# Reshaping a nanobody against adenylyl-sulfate kinase

The target is an actinomycete adenylyl-sulfate kinase, an enzyme of sulfate activation. The site is a helix and its surrounding loops.

Target sequence: MAGAVIWITGMSGAGKSSVATELVRRLRAREYPVVLLDGDDLRWALGAQSGYDAETRTQLSWTYARLCRLISAQDHIVVCATISLRHDIHRWNREQFACYLEVVLDVPTGVLYSRNSKGIYRSGGADVVGVDVPAEFPRAPDLRIPNYHPLSASTAAKQIFDCGVTKGIWQR

Starting nanobody: QVQLQESGGGLVQAGGSLRLSCVASGRTDDLDSMVWFRQAPGKERKFVAAIHEEYGYYAESVKGRFTISRDNAKNTVHLQMNSLKPEDTAVYYCHSTDYGYEYHYWGKGTQVTVSS

Modelled complex:
Amino acid sequence: MAGAVIWITGMSGAGKSSVATELVRRLRAREYPVVLLDGDDLRWALGAQSGYDAETRTQLSWTYARLCRLISAQDHIVVCATISLRHDIHRWNREQFACYLEVVLDVPTGVLYSRNSKGIYRSGGADVVGVDVPAEFPRAPDLRIPNYHPLSASTAAKQIFDCGVTKGIWQR
Amino acid sequence: QVQLQESGGGLVQAGGSLRLSCVASGRTDDLDSMVWFRQAPGKERKFVAAIHEEYGYYAESVKGRFTISRDNAKNTVHLQMNSLKPEDTAVYYCHSTDYGYEYHYWGKGTQVTVSS
């Protein structure tokens, strides 16, 4: 049983945690060894809850990628839900992980503003990726999902699961 | 470059209606969504409504009272504001961003004043 990395990325509010949670449920129901790495949980665990500046975001993005390597090397599927919108990270991931699925949750800014679940898209905020800091979306993701009406998080997770079957990462 | 210009603000009595317009000019084919924000005196700008393709999205405080629509032929977005309340008093701003989230465009705003 080989490890794998499922990298679920997108803007804050794109539904990364909901989609990742649904995917983990599907994989665990089939008794795959799965670790969920969620960016907010990771910030808490690493003591980085207040560091949103560009340098801190860069360091955390690399830490998330390296955690994915450490865990997947122990024959676990790692589902990583993270902003980490950087081309250098995406390139490194592609080089490091033999079993790798890169998923972009593609959500328009108007929908993100309407969701505003963390209150971060307000005028006057700072260090918001894709608003105050450039976002570098993956150029060639394995899957690009419009995670907004009419598509549900459950349906998005099913598309990711089906893609993993097609690529031989896991069985149906 | 994109320029956004709002119009249609004014003074209206509570319970009344206004229709705001935002005209986009320049390289508008790269725009992701068209969004309305508002800013009451001494407060932060707050999301009001957005339109993406054919779907409108609304802040809870305006659902059922405001309707956003688009006229693609004229690069114009409208905000129909019904059942206006004094708390709707604000400067209303049109906003958009490009698909890459690299550029953010704001209009100069239009004043809406709702008297009781």

Numbering is sequential along each chain, not an antibody scheme. The binder's CDR1 and CDR2 loops meet the helix near target Thr109 and Gly110, its framework covers target Tyr113, and CDR3 reaches target Met11 and Phe137.

All structures and binding effects here are computed, not measured. Each mutant is compared with its parent, the best design so far, and replaces it only by doing better.

## Mutant 1

The changes are p.Asp29Ser, p.Asp32Glu and p.Ser33Asp, in CDR1. Asp29 has no steady contact, Asp32 touches target Pro108 and hydrogen-bonds to target Thr109, and Ser33 bonds to the backbone of target Gly110.

The predicted grip is greatly loosened. No reliable pose emerges, but larger side chains may crowd the start of the helix.

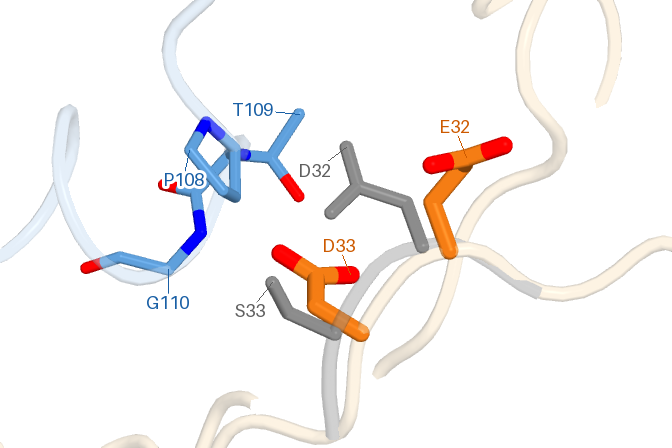
Changes p.Asp32Glu and p.Ser33Asp are overlaid on the parent's pose near target Pro108 to Gly110, with old side chains gray, new ones orange and target residues blue. Dashes in these pictures mark polar contacts in a single prediction; only those that persist from model to model count as bonds in the text.

## Mutant 2

In CDR2, p.Tyr55Asn replaces a ring resting on target His149, and p.Tyr57Leu one against target Val111 and Ser114.

Predicted binding falls far below the parent's. The binder cannot be placed confidently, so at least one ring may provide important packing.

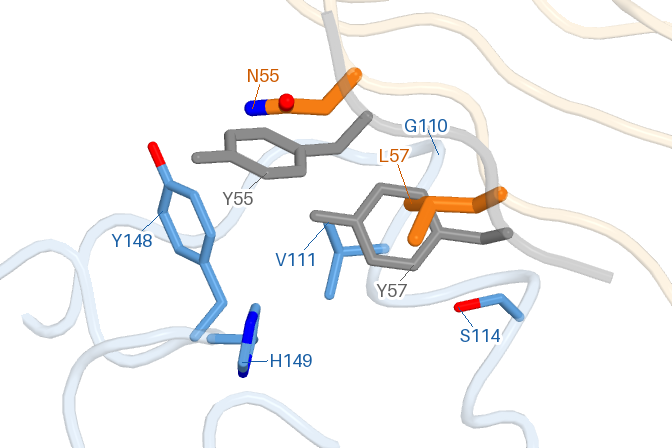
Changes p.Tyr55Asn and p.Tyr57Leu appear with target Val111, Ser114 and His149.

## Mutant 3

This mutant pairs p.Tyr55His, beside target His149, with p.Tyr101Pro in CDR3. Tyr101 lies against target Met11, Thr109, Leu112 and Phe137 and bonds to the backbone of target Val107.

What the pair produces is weaker predicted binding. His55 keeps its contact, but Pro101 only grazes target Val131, and the pose shifts. Proline's rigid backbone may distort the loop.

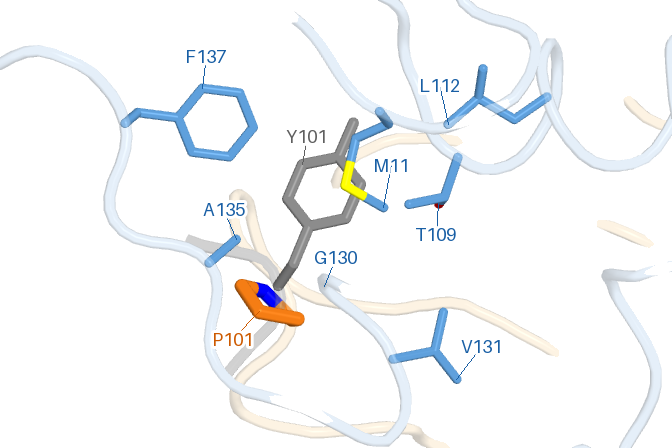
Change p.Tyr101Pro appears with target Met11, Val131 and Phe137.

## Mutant 4

Here p.Tyr101Lys replaces the same well-packed tyrosine, and p.Glu102Gly removes a side chain without steady contacts.

The binder is expected to hold more tightly, and this becomes the parent. Both new residues merely brush the target loop spanning Gly130 to Pro134. However, binder Tyr99 now packs against target Met11 and Phe137, and binder Thr97 trades packing for a hydrogen bond with target Thr109. Glycine's flexibility may let CDR3 resettle.

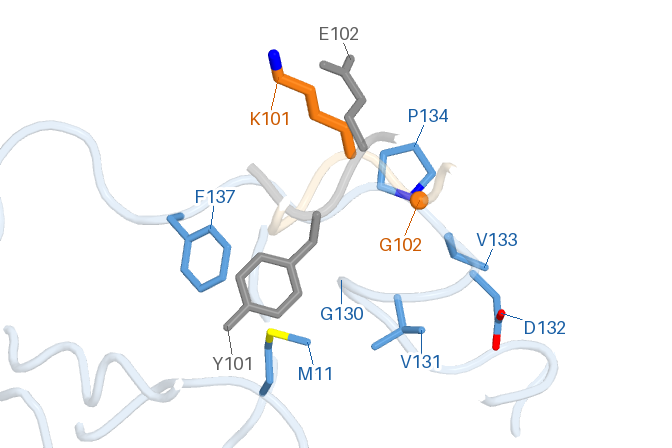
Changes p.Tyr101Lys and p.Glu102Gly appear with target Met11, Gly130 to Pro134, and Phe137.

## Mutant 5

The changes p.Ser33Arg, p.Tyr57Asp and p.Tyr99Phe span all three CDRs. The old residues touch target Gly110, Val111 and the Met11–Phe137 patch, respectively.

In this model, the binder appears far worse at binding. It has no dependable pose, though a bulky arginine at the helix or a charge beside valine could be responsible.

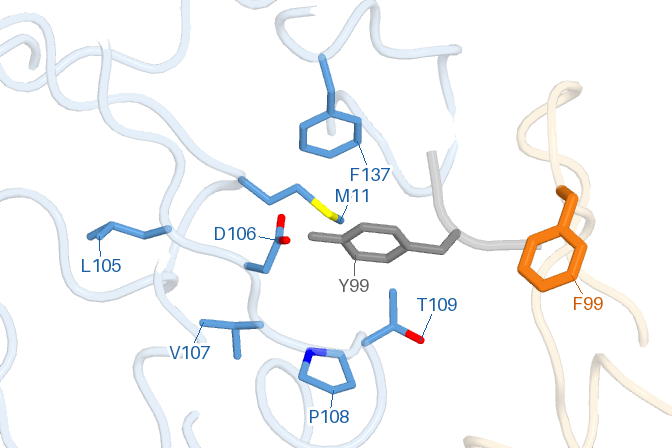
Change p.Tyr99Phe is overlaid on the parent's pose near target Met11 and Phe137.

## Mutant 6

Here p.Asp32Asn neutralizes a partner of target Thr109, while p.Tyr99Arg replaces the ring on target Met11 and Phe137.

Together, they appear to disfavor predicted binding. Asn32 loses its hydrogen bonds, Arg99 scarcely reaches target Asp106, and binder Thr97 and Gly100 lose bonds to target Thr109 and Gly130. Asparagine may be the weak point, since exposed backbone NH groups at a helix's start suit a negative charge, but neither change is isolated.

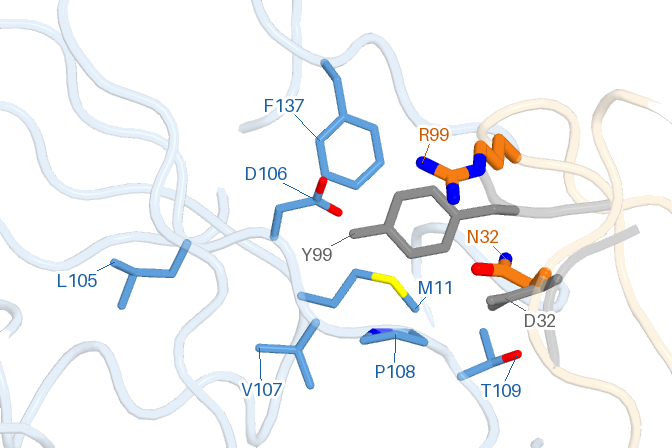
Changes p.Asp32Asn and p.Tyr99Arg appear with target Asp106, Thr109 and Phe137.

## Mutant 7

With p.Ser33Thr, the partner of target Gly110 gains a methyl group, and p.Tyr99Ser removes the ring from target Met11 and Phe137.

The computed grip loosens greatly. Thr33 touches target Gly110 without bonding, Ser99 has no steady contact, and binder Glu44 and Gly100 lose links to target Arg122 and Gly130. Threonine may be too bulky, and serine too short.

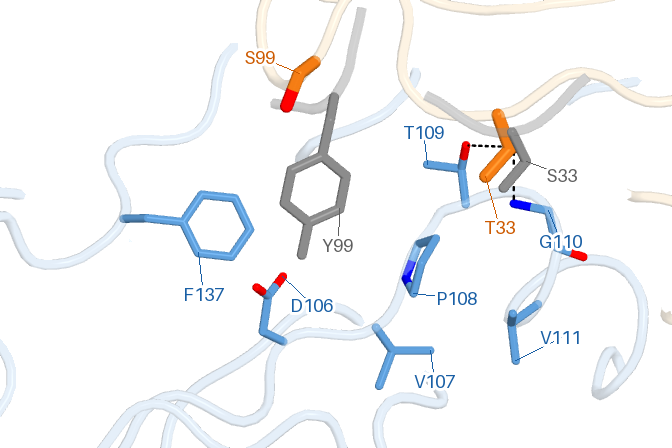
Changes p.Ser33Thr and p.Tyr99Ser appear with target Gly110 and Phe137.

## Mutant 8

Late in CDR3 come p.Tyr103Ser and p.His104Gln. Tyr103 grazes target Val131, while His104 packs against that valine and bonds to its backbone and to target Asp132.

This mutant outperforms the parent in predicted binding and replaces it. Ser103 still grazes the valine, and Gln104 keeps histidine's contacts except the backbone bond. These contacts do not explain the gain.

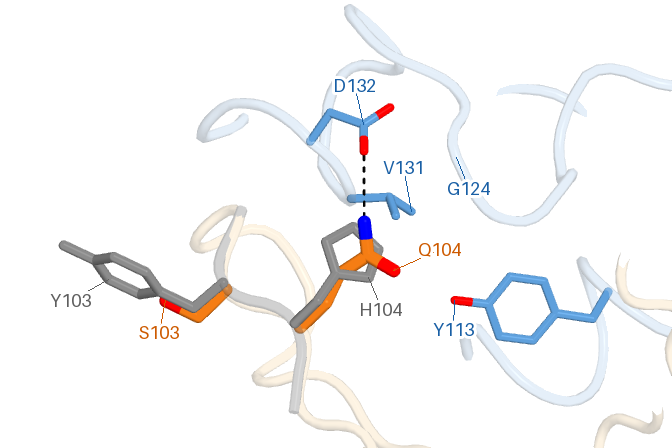
Changes p.Tyr103Ser and p.His104Gln appear with target Val131 and Asp132.

## Mutant 9

In CDR2, p.Ala50Pro and p.Tyr55Thr alter residues resting on target Gly110 and His149, respectively.

The result is much weaker predicted binding, with no trustworthy pose. Proline may disturb the binder's strand, or threonine may fall short of the histidine.

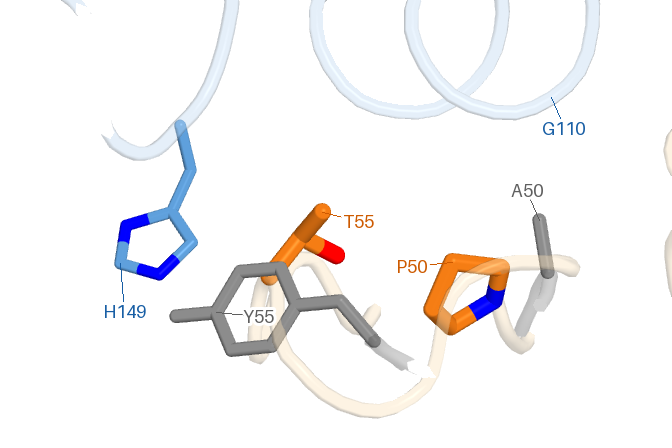
Changes p.Ala50Pro and p.Tyr55Thr are overlaid on the parent's pose near target Gly110 and His149.

## Mutant 10

Here p.Ser33Glu lengthens the partner of target Gly110, and p.Ser103Gln a residue skimming target Val131.

The binder is expected to hold far less tightly. The pose shifts and Gln103 has no steady contact. Glu33 bonds to target Thr109 and Gly110, but binder Asp32 loses its bonds there, suggesting that the two acids compete.

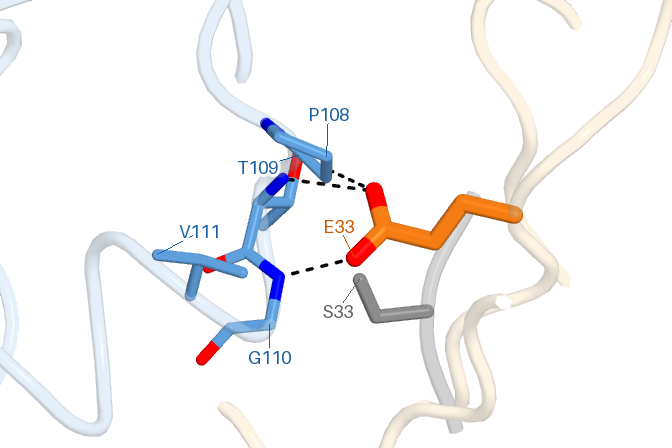
Change p.Ser33Glu appears with target Pro108 to Val111.

## Mutant 11

CDR3 receives p.Tyr99Phe, p.Gly100Asp and p.Gly102Ala. In this parent, Tyr99 supplements its packing with hydrogen bonds to target Asp106 and Val107. Gly100 makes backbone bonds to target Gly130 and Ala135, and Gly102 brushes that loop.

Modelled binding is far worse. Phe99 and Asp100 make only glancing contacts, and Ala102 has no steady one. The missing hydroxyl, reduced flexibility, or both may unseat CDR3.

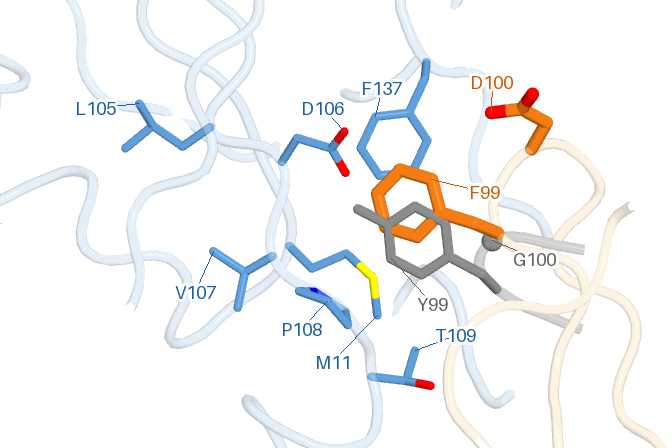
Changes p.Tyr99Phe and p.Gly100Asp appear with target Asp106, Val107 and Phe137.

## Mutant 12

Here p.Tyr57Gly removes the ring on target Val111, and p.Lys101Tyr restores tyrosine where lysine skims target Gly130 and Pro134.

Together, they strongly disfavor predicted binding. Tyr101 regains its original contacts, but the pose shifts, and binder Tyr55 and Tyr99 leave target His149 and Phe137. The CDR3 tyrosines may compete for one patch while CDR2 loses support.

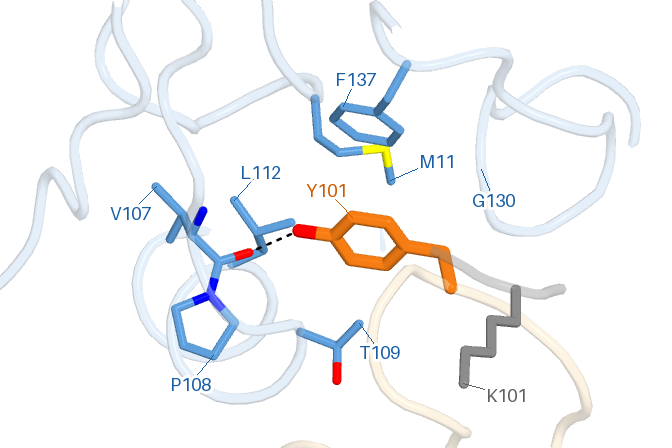
Change p.Lys101Tyr appears near target Met11 and Phe137, with the parent overlaid on the new pose.

## Mutant 13

With p.Asp32Leu and p.His52Phe, nonpolar side chains replace the aspartate bonded to target Thr109 and the histidine against target Pro108 and Tyr148.

The predicted grip is greatly loosened, and the pose is uncertain. Leucine's inability to form side-chain hydrogen bonds is a plausible cause.

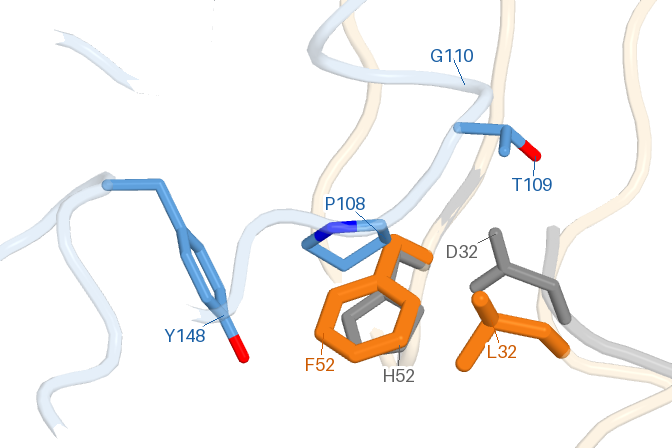
Changes p.Asp32Leu and p.His52Phe are overlaid on the parent's pose near target Thr109 and Tyr148.

## Mutant 14

The changes p.Asp32Glu and p.Thr97Asn alter two partners of target Thr109, while p.Tyr99Glu replaces the tyrosine bonded to target Asp106.

Computed binding underperforms the parent's. Glu32 and Asn97 both still bond to target Thr109, but Glu99 has no steady contact, perhaps because the target's aspartate repels it.

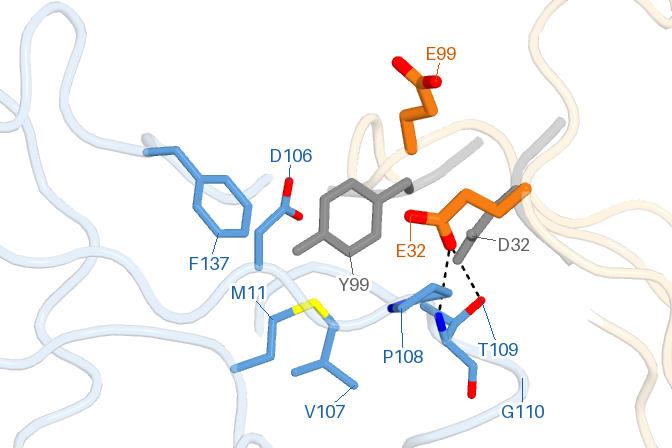
Changes p.Asp32Glu and p.Tyr99Glu appear with target Asp106, Thr109 and Phe137.

## Mutant 15

This mutant combines p.Asp29Ser, p.Tyr99Arg and p.Gly100Glu. Asp29 lacks steady contacts, Tyr99 sits among target Met11, Asp106 and Phe137, and Gly100 bonds to target Gly130 and Ala135.

What they produce is tighter predicted binding, and all three are kept. Ser29 remains free and Glu100 barely engages. Arg99 packs against target Met11 and Phe137, forms a salt bridge with target Asp106, and bonds to the backbones of target Val107 and Ala135. Its long, positively tipped chain seems to suit this patch, although mutant 6 suggests that the accompanying residues matter.

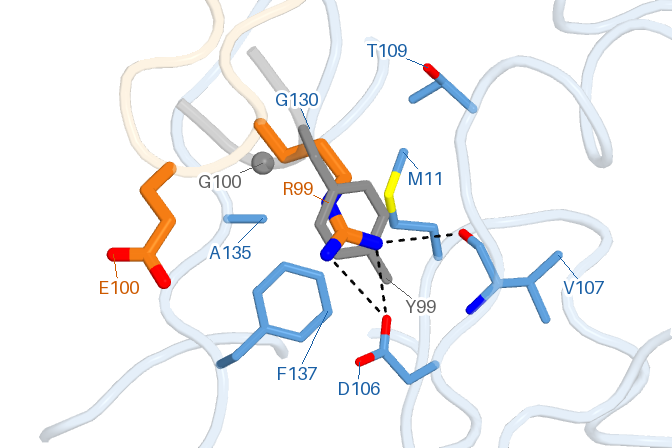
Changes p.Tyr99Arg and p.Gly100Glu appear with target Asp106, Ala135 and Phe137.

## What this target wants

Mutant 15 is the best design, with a confidently modelled interface and far better predicted binding than the start. It carries p.Asp29Ser, p.Tyr99Arg, p.Gly100Glu, p.Tyr101Lys, p.Glu102Gly, p.Tyr103Ser and p.His104Gln.

Final sequence: QVQLQESGGGLVQAGGSLRLSCVASGRTSDLDSMVWFRQAPGKERKFVAAIHEEYGYYAESVKGRFTISRDNAKNTVHLQMNSLKPEDTAVYYCHSTDREKGSQYWGKGTQVTVSS

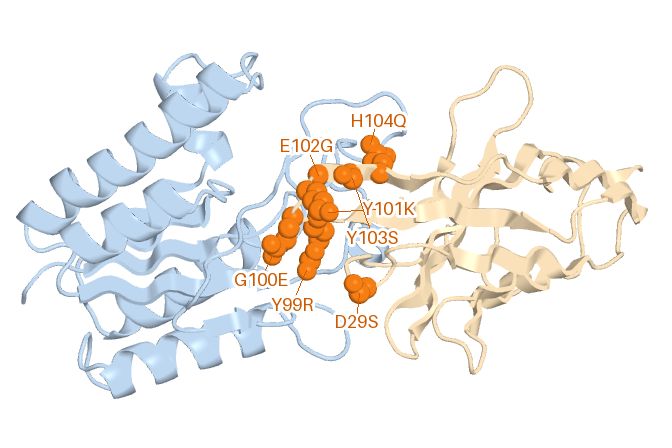
The final complex shows the target in pale blue, the binder in pale orange and the changed side chains as orange spheres.

The predictions favor binder Asp32 and a small Ser33 at the start of the target helix, with Ala50, His52, Tyr55 and Tyr57 retained in CDR2. Binder Val35, Phe37, Phe47 and His95 surround target Tyr113 but are untested.

In CDR3, they favor hydrogen-bonding side chains at 97 and 104, Lys101 with a flexible Gly102, and a long residue at 99 that both packs and bonds to target Asp106: tyrosine or, in the final setting, arginine.

They disfavor neutralizing position 32, enlarging 33, removing CDR2 rings, placing proline at 50 or 101, and making 99 short or acidic. Because every mutant combines changes, each of these preferences remains an inference.